# Redesigning a two-helix face against an Lrp/AsnC family regulator

The target is an Lrp/AsnC family transcriptional regulator, or possibly one domain of it; proteins of this family bind DNA and control genes in bacteria and archaea. The site poses a mixed chemical problem. One target helix offers small and greasy residues (A112, A113, L115, I123) interleaved with charged and polar ones (E116, D117, Q120, R124). Beside it, a strand runs from R130 to V135, with exposed backbone as well as side chains, and L137 lies just beyond. A binder has to cover the greasy spots without stranding the charges between them.

Target sequence: MPVDALDTRILRLLLEQPRTSVREYARILGIARGTLQARLDRLERDGVITMAGPALSPAALGHPVLAFVHIEVTQGHLDDVGEELAAIPEIVEAHSITGGGDLLARVVARDAAHLEDVIQQLIRLPEVVRTRTEVALRQRVPHRLLPLVESIGRAAQEPPTTGSRPTPAPGTRPRH

The binder is a 64-residue minibinder, and two of its helices face this site. Helix 1 runs along the strand and the far end of the target helix, while helix 2 covers the target's A112 to R124 stretch and reaches V65 and L137. Every structure and every verdict below was computed, not measured, so whether any of these designs really binds is unknown. Each step was made on the parent, the best design up to that point.

Starting design: MTEEEFSFIMRILDKAQNELAKLIKKYAKEGNPKMVKYYEDKLEDVSEIIRIVMDEFLEEQAKQ

Folding the sequences together gives this model.
Amino acid sequence: MPVDALDTRILRLLLEQPRTSVREYARILGIARGTLQARLDRLERDGVITMAGPALSPAALGHPVLAFVHIEVTQGHLDDVGEELAAIPEIVEAHSITGGGDLLARVVARDAAHLEDVIQQLIRLPEVVRTRTEVALRQRVPHRLLPLVESIGRAAQEPPTTGSRPTPAPGTRPRH
Amino acid sequence: MTEEEFSFIMRILDKAQNELAKLIKKYAKEGNPKMVKYYEDKLEDVSEIIRIVMDEFLEEQAKQ
């Protein structure tokens, strides 16, 4: 379900001005409100727009410490350990990663002692073989999707080229 | 402490934690509570060292 140029203009506007009405978005975009609503409904149906709540800052919630914890799991037990990770509130995201039996968890904590408590909880799980903790330092690039949406929009406006290996969207970071 | 020194020390401490946790699980499975207690005490010692090292490093990072 590829997004087109109008879709990317809509997505940019939602990301830049998230608390504006559908009527105001339609005015800014220069399209009928019914047209915009139909596009929004399709983007939601297709899963491009998710029903996530507001973006929250763990640091502002008193959890400024961030670590990435690599978790080696006994073969055949990824689902069991995944369920145990889901029960730990400080684990805000986790993925299985390549390497068979490995998980990567994003962990937030109040301080060093709290982080260590979470690590202790992980290494004591019966099917956890080992962990490796990497404490995050300065955030260099925040979680954000606007540059990606912009890149997709530029590619959607470029005519196809033939006989070459086009780079559909060189550079996902605009230069200002 | 430099980021490189912190990373190296934490790698060593991670390995110590992992080995101690492995021994605890082994002796728990074997039904040997004396050895479980012994290695749990060692793991707590290592955990306290980790907390001190992390706290000092994070505090230093916040000052810059």

Step 1. The swap was A21K, in the middle of helix 1. It was predicted to be strongly harmful, and the parent stayed as it was. In the parent, the binder's A21 rested its small methyl group against the target's I123. The lysine that replaced it could not be placed with any confidence, so that contact was no longer dependable. A likely reason is that a long, charged side chain is a poor substitute for a small, nonpolar one beside an isoleucine.

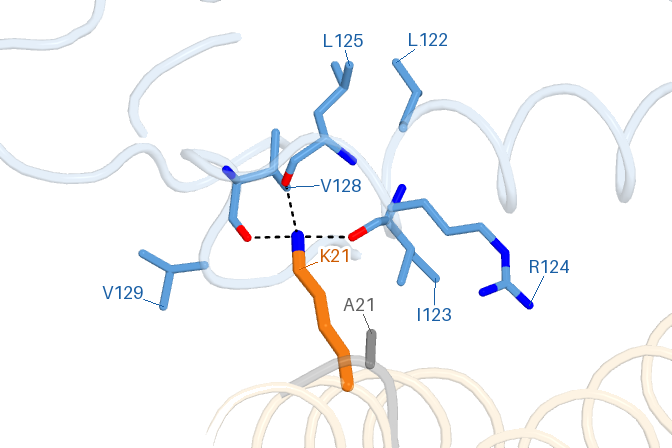
Close-up of A21K, with the old side chain in gray, the new one in orange and the target's L122, I123, R124, L125, V128 and V129 in blue. The close-ups each come from a single predicted structure, whose polar contacts are dashed; some don't hold up in repeat predictions, and the text doesn't count them.

Step 2. Near the start of helix 1, the swap was F6Y. This was predicted to be helpful, and Y6 entered the parent. The binder's F6 had lain against the target's V135; Y6 kept only a slight contact there. Elsewhere, the binder's M54 moved onto V135 and Q61 onto L137, while M54 gave up E116 and L58 gave up A112. Contacts were traded rather than simply added, so they do not clearly explain the gain. The tyrosine's extra hydroxyl may suit a position that is only partly covered, but that is a guess.

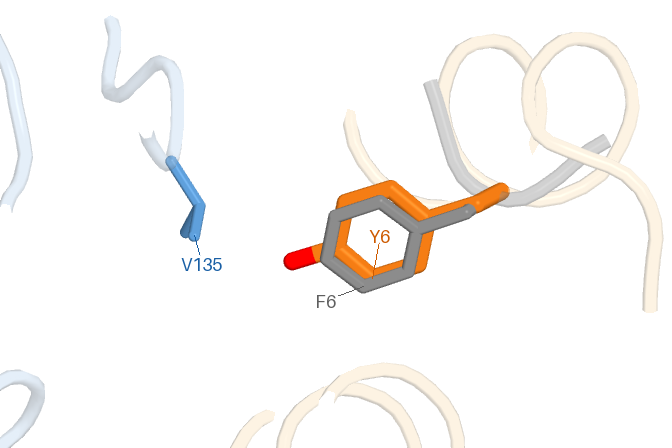
Close-up of F6Y, showing the target's V135.

Step 3. The swap was R51F, in helix 2, and the prediction was strongly harmful, so R51 was kept. In the parent, the binder's R51 lay along the target's A113 and E116, close to D117. F51 lay against A112 and A113 instead, and its contact with E116 was gone. The probable cause is charge: phenylalanine covers the alanines but brings nothing positive to an acidic stretch of the target.

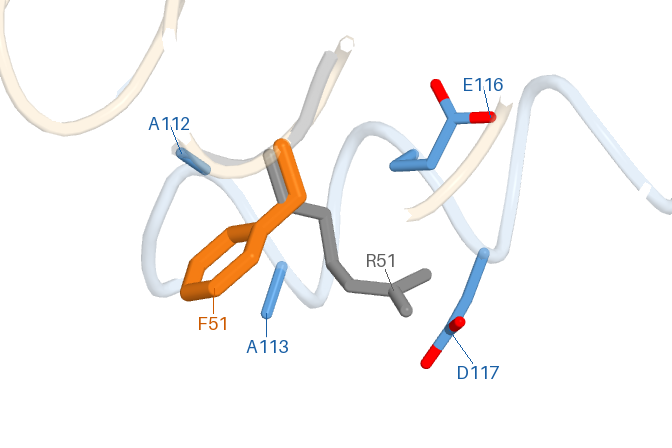
Close-up of R51F, showing the target's A112, A113, E116 and D117.

Step 4. The same position was changed again, this time by R51E, which was predicted to be harmful and was not carried forward. E51 still touched the target's A113 and E116, as the binder's arginine had. What differed was the sign of the charge, which now sat near the target's D117, also negative. Repulsion between like charges is the natural inference, and it fits with the loss seen when the positive charge was simply removed.

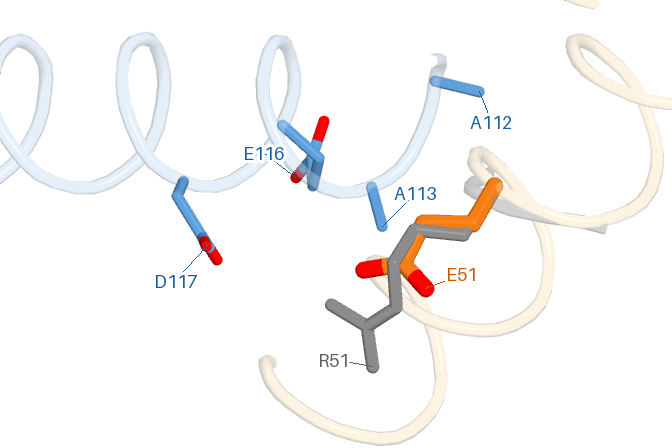
Close-up of R51E, showing the target's A112, A113, E116 and D117.

Step 5. Two swaps in helix 1 came together, E3I/Q17S. The pair was predicted to be helpful, and both joined the parent. The binder's residue 3 lay against the target's L137 before and after, but as isoleucine it met that leucine with a greasy side chain in place of a charged one. At position 17, the glutamine's hydrogen bond to the target's E116 disappeared, and the shorter serine only grazed Q120 and I123. The better match at L137 may account for the gain, but the two swaps were never separated, so neither can be given the credit.

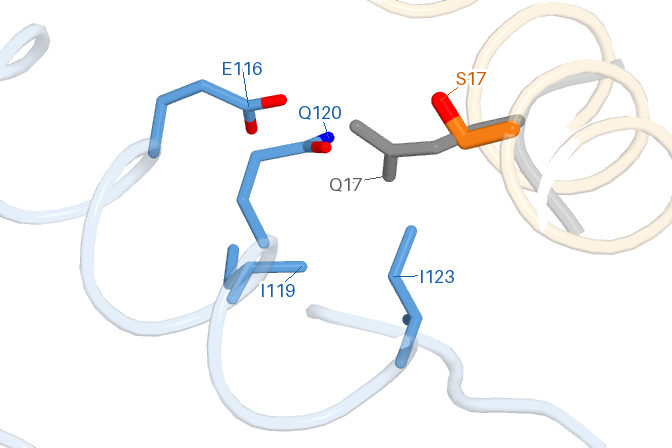
Close-up of Q17S, showing the target's E116, I119, Q120 and I123.

Step 6. The swap was M10F, in helix 1. It was predicted to be strongly harmful, and M10 stayed. Neither the methionine nor the phenylalanine had a lasting contact with the target, so the interface offers no explanation. The bulkier, rigid ring may have disturbed the binder's own packing, though nothing in the contacts confirms it.

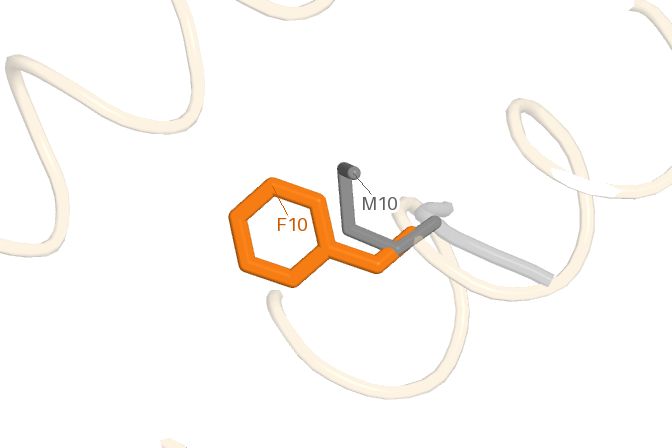
Close-up of M10F, with no target residue close enough to be drawn.

Step 7. In helix 2, the swap was S47L, and it was predicted to be strongly harmful; the parent kept its serine. The binder's S47 made a hydrogen bond to the target's E116 while lying against E116 and Q120. L47 covered the same two residues but could not make the hydrogen bond, and the neighboring L43 lost its contact with Q120. The simplest reading is that a greasy side chain leaves a charged glutamate without a polar partner.

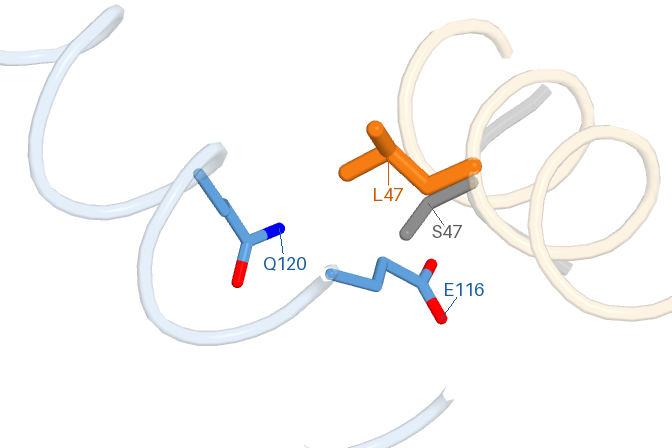
Close-up of S47L, showing the target's E116 and Q120.

Step 8. A21L/E40Q paired a swap in helix 1 with one in helix 2. Together they were predicted to be strongly harmful, and neither was kept. The parent's A21 touched the target's I123, and its E40 formed a salt bridge with R124. Neither L21 nor Q40 settled into a reliable position, so both contacts were lost. Glutamine has no charge to offer R124, and leucine is larger than alanine, but the pair does not show how much each swap cost.

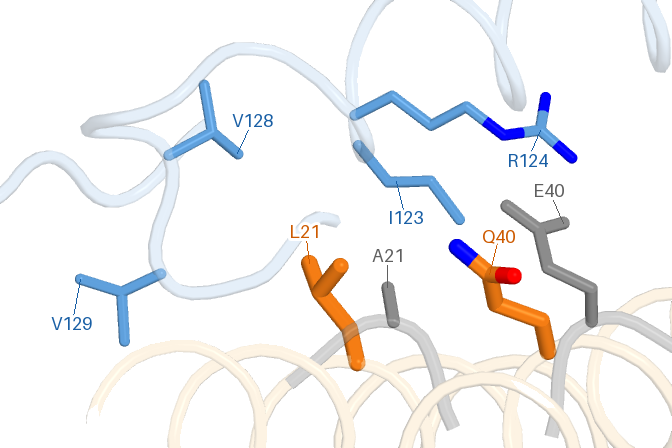
Close-up of A21L/E40Q, showing the target's I123, R124, V128 and V129.

Step 9. The swap was L43W, in helix 2, predicted to be harmful and therefore set aside. The binder's L43 lay against the target's Q120 and I123. W43 held both and reached R124 as well, yet the salt bridge from the binder's E40 to that same arginine was lost, as was Q61's contact with L137. The larger ring probably crowded R124, so a gain in surface came at the expense of a charge pair.

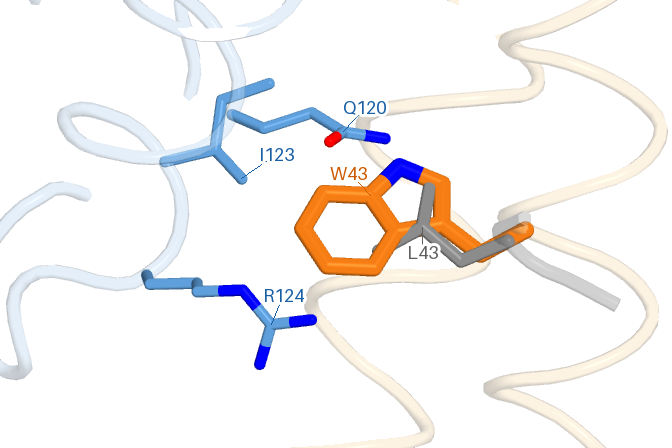
Close-up of L43W, showing the target's Q120, I123 and R124.

Step 10. Further along helix 2, the swap was M54R. It was predicted to be harmless, about level with the parent, which kept M54. The methionine lay against the target's A112, L115 and V135. R54 stayed against all three and added a salt bridge with E116. A new charge pair might have been expected to help; perhaps it was offset by putting a charged side chain where a greasy one had covered greasy residues.

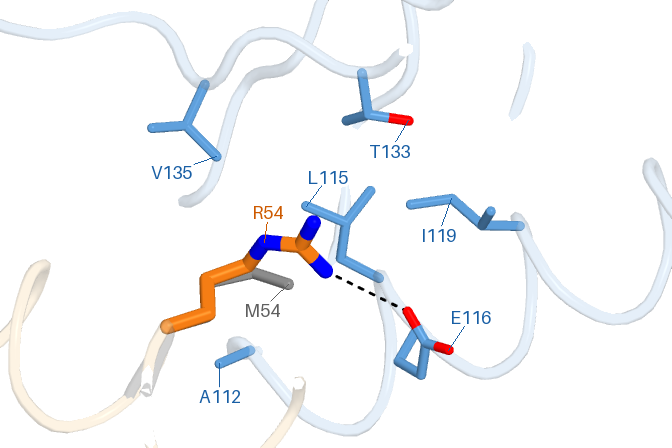
Close-up of M54R, showing the target's A112, L115, E116, I119, T133 and V135.

Step 11. The swap was L58P, toward the end of helix 2. The prediction was strongly harmful, and L58 was retained. The binder's leucine had covered the target's V65 and A112, whereas P58 held no lasting contact with the target, and M54 let go of V135. Proline fits poorly inside a helix, which probably disturbed this stretch in addition to removing the leucine's greasy surface.

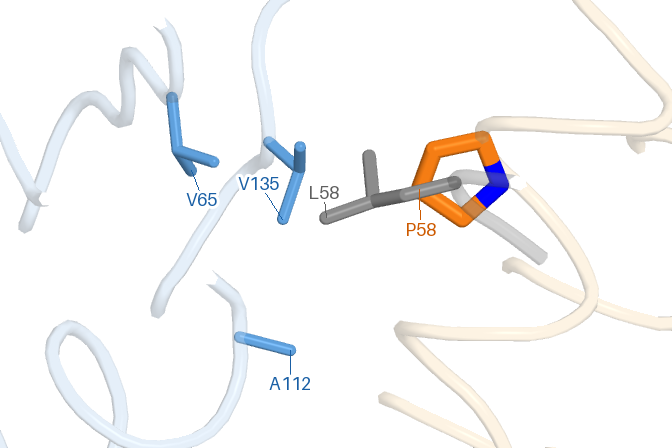
Close-up of L58P, showing the target's V65, A112 and V135.

Step 12. Two swaps in helix 2 were made at once, R51L/L58W, and the pair was predicted to be strongly harmful, leaving the parent unchanged. L51 touched the target's A112, A113 and E116, but the arginine's salt bridge with D117 was gone. W58 stayed on V65 and moved from A112 to V135, while M54 lost V135 and Q61 lost L137. Losing the positive charge beside D117 is a plausible part of the cost, but the share due to the tryptophan cannot be told.

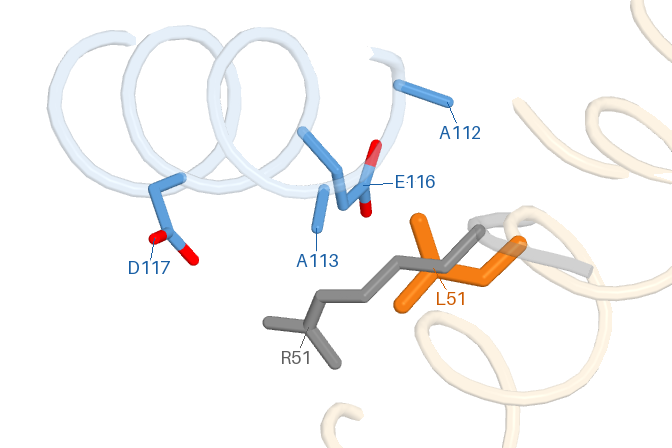
Close-up of R51L, from the pair R51L/L58W, showing the target's A112, A113, E116 and D117.

Step 13. Helix 1 was changed at position 21 once more, by A21G. This too was predicted to be harmful, and alanine remained. The binder's A21 lay against the target's I123, and G21 made only a faint contact with it. Glycine has no side chain, so the missing methyl group is the likeliest reason.

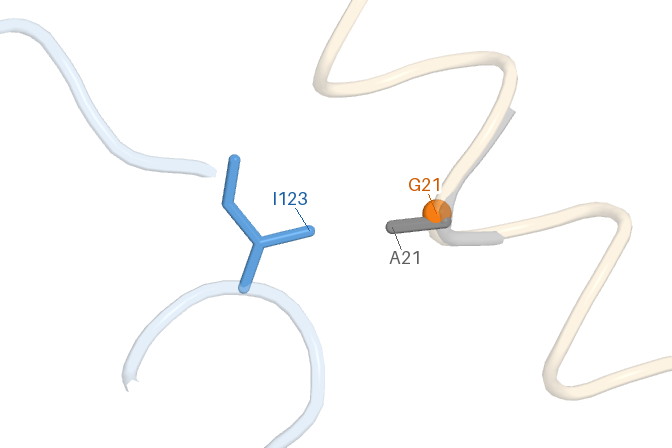
Close-up of A21G, showing the target's I123.

Step 14. The swap was R51N, in helix 2, and it was predicted to be harmful, so the arginine stayed in the parent. N51 still lay against the target's A113 and E116, as R51 had, but the salt bridge with D117 was lost. Asparagine is polar but neutral and shorter, so polarity alone does not seem to be enough here.

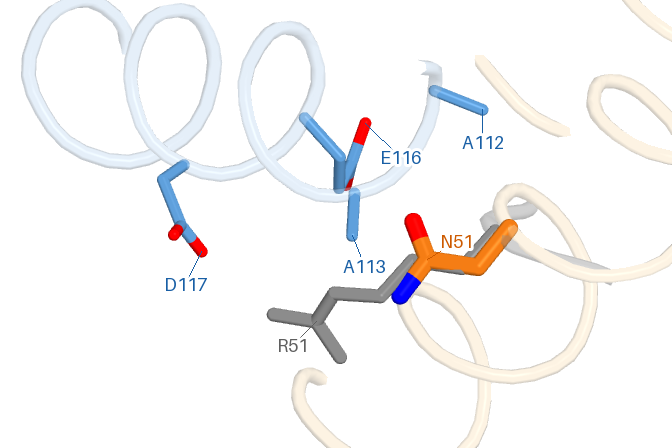
Close-up of R51N, showing the target's A112, A113, E116 and D117.

Step 15. The swap was N18Q, in helix 1, predicted to be strongly harmful and not adopted. The binder's residue 18 kept its own contacts: both asparagine and glutamine lay against the target's R130 and hydrogen-bonded to the backbone of T131. The visible loss was next door, where the binder's D14 no longer hydrogen-bonded to the backbone of T133. The longer glutamine may have shifted the helix slightly, but the contacts do not fully account for so large a drop.

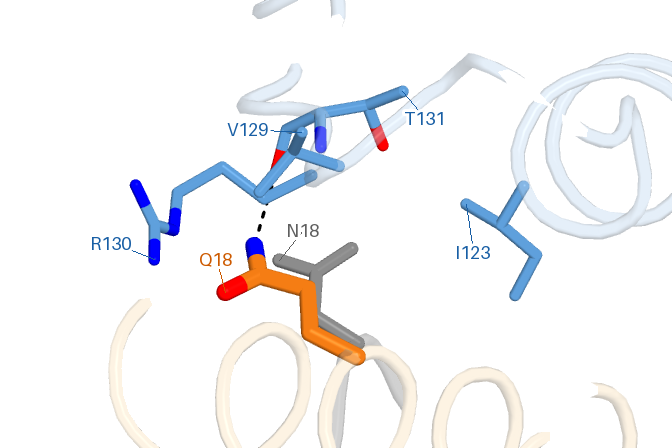
Close-up of N18Q, showing the target's I123, V129, R130 and T131.

Step 16. The swap was K25R, in helix 1. It was predicted to be harmful, and K25 was kept. The binder's lysine hydrogen-bonded to the backbone of the target's I123, L125 and V128 and lay against R124. R25 kept only the bond to I123. Since both side chains are positive, charge cannot explain the difference; the arginine's larger, flat end group probably fits this spot less well.

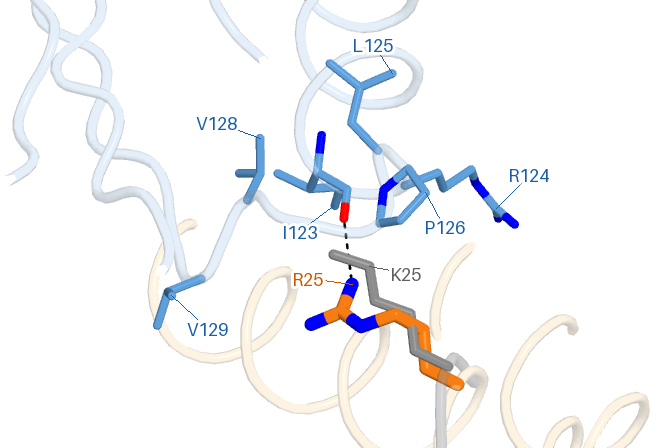
Close-up of K25R, showing the target's I123, R124, L125, P126, V128 and V129.

Step 17. The swap was D14E, in helix 1, and it was predicted to be helpful, so E14 became part of the parent. The binder's D14 hydrogen-bonded to the backbone of the target's T133. E14 kept that bond and also lay against T133. The charge is the same, so the extra length of the glutamate is the likely source of the added contact.

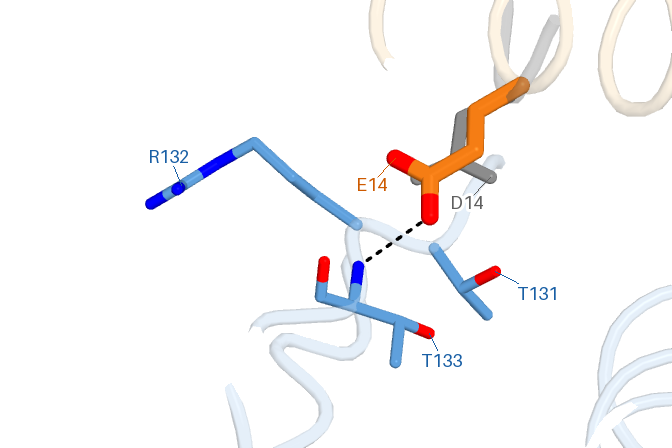
Close-up of D14E, showing the target's T131, R132 and T133.

The best design of the run was therefore the start with E3I, F6Y, D14E and Q17S, all in helix 1. It was predicted to be far better than the starting design, with a confidently modelled interface.

Final design: MTIEEYSFIMRILEKASNELAKLIKKYAKEGNPKMVKYYEDKLEDVSEIIRIVMDEFLEEQAKQ

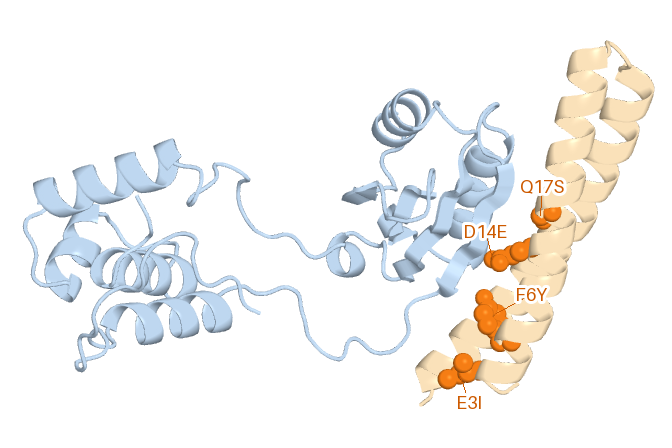
The whole final complex, with the target in pale blue, the binder in pale orange and the side chains that differ from the start shown as orange spheres.

What the predictions favor is a binder that matches this site's charges and backbone while covering its greasy spots with side chains of the right size. In helix 2, position 51 needs a long, positive side chain near the target's D117: phenylalanine, glutamate and asparagine each lost ground there, and leucine did so alongside a second swap. Position 47 wants a small polar residue that can hydrogen-bond to E116. Leucine suits position 43, against Q120 and I123, better than tryptophan, and at 58 it covers V65 and A112, where proline should be avoided. Position 54 accepts methionine or arginine about equally. Glutamate at 40 pairs with R124, though its worth was never tested alone.

In helix 1, position 21 wants alanine beside I123: glycine was too little, lysine was much worse, and leucine failed in a pair. Lysine at 25 and asparagine at 18 reach the target's backbone, and close relatives did not replace them. Glutamate at 14 is favored over aspartate for T133, and tyrosine over phenylalanine at 6. Isoleucine at 3, facing L137, and serine at 17 are favored only as a pair. Methionine at 10 is best left alone, even though it does not touch the target. Above all, the predictions warn against gaining surface by giving up a charge pair or a hydrogen bond.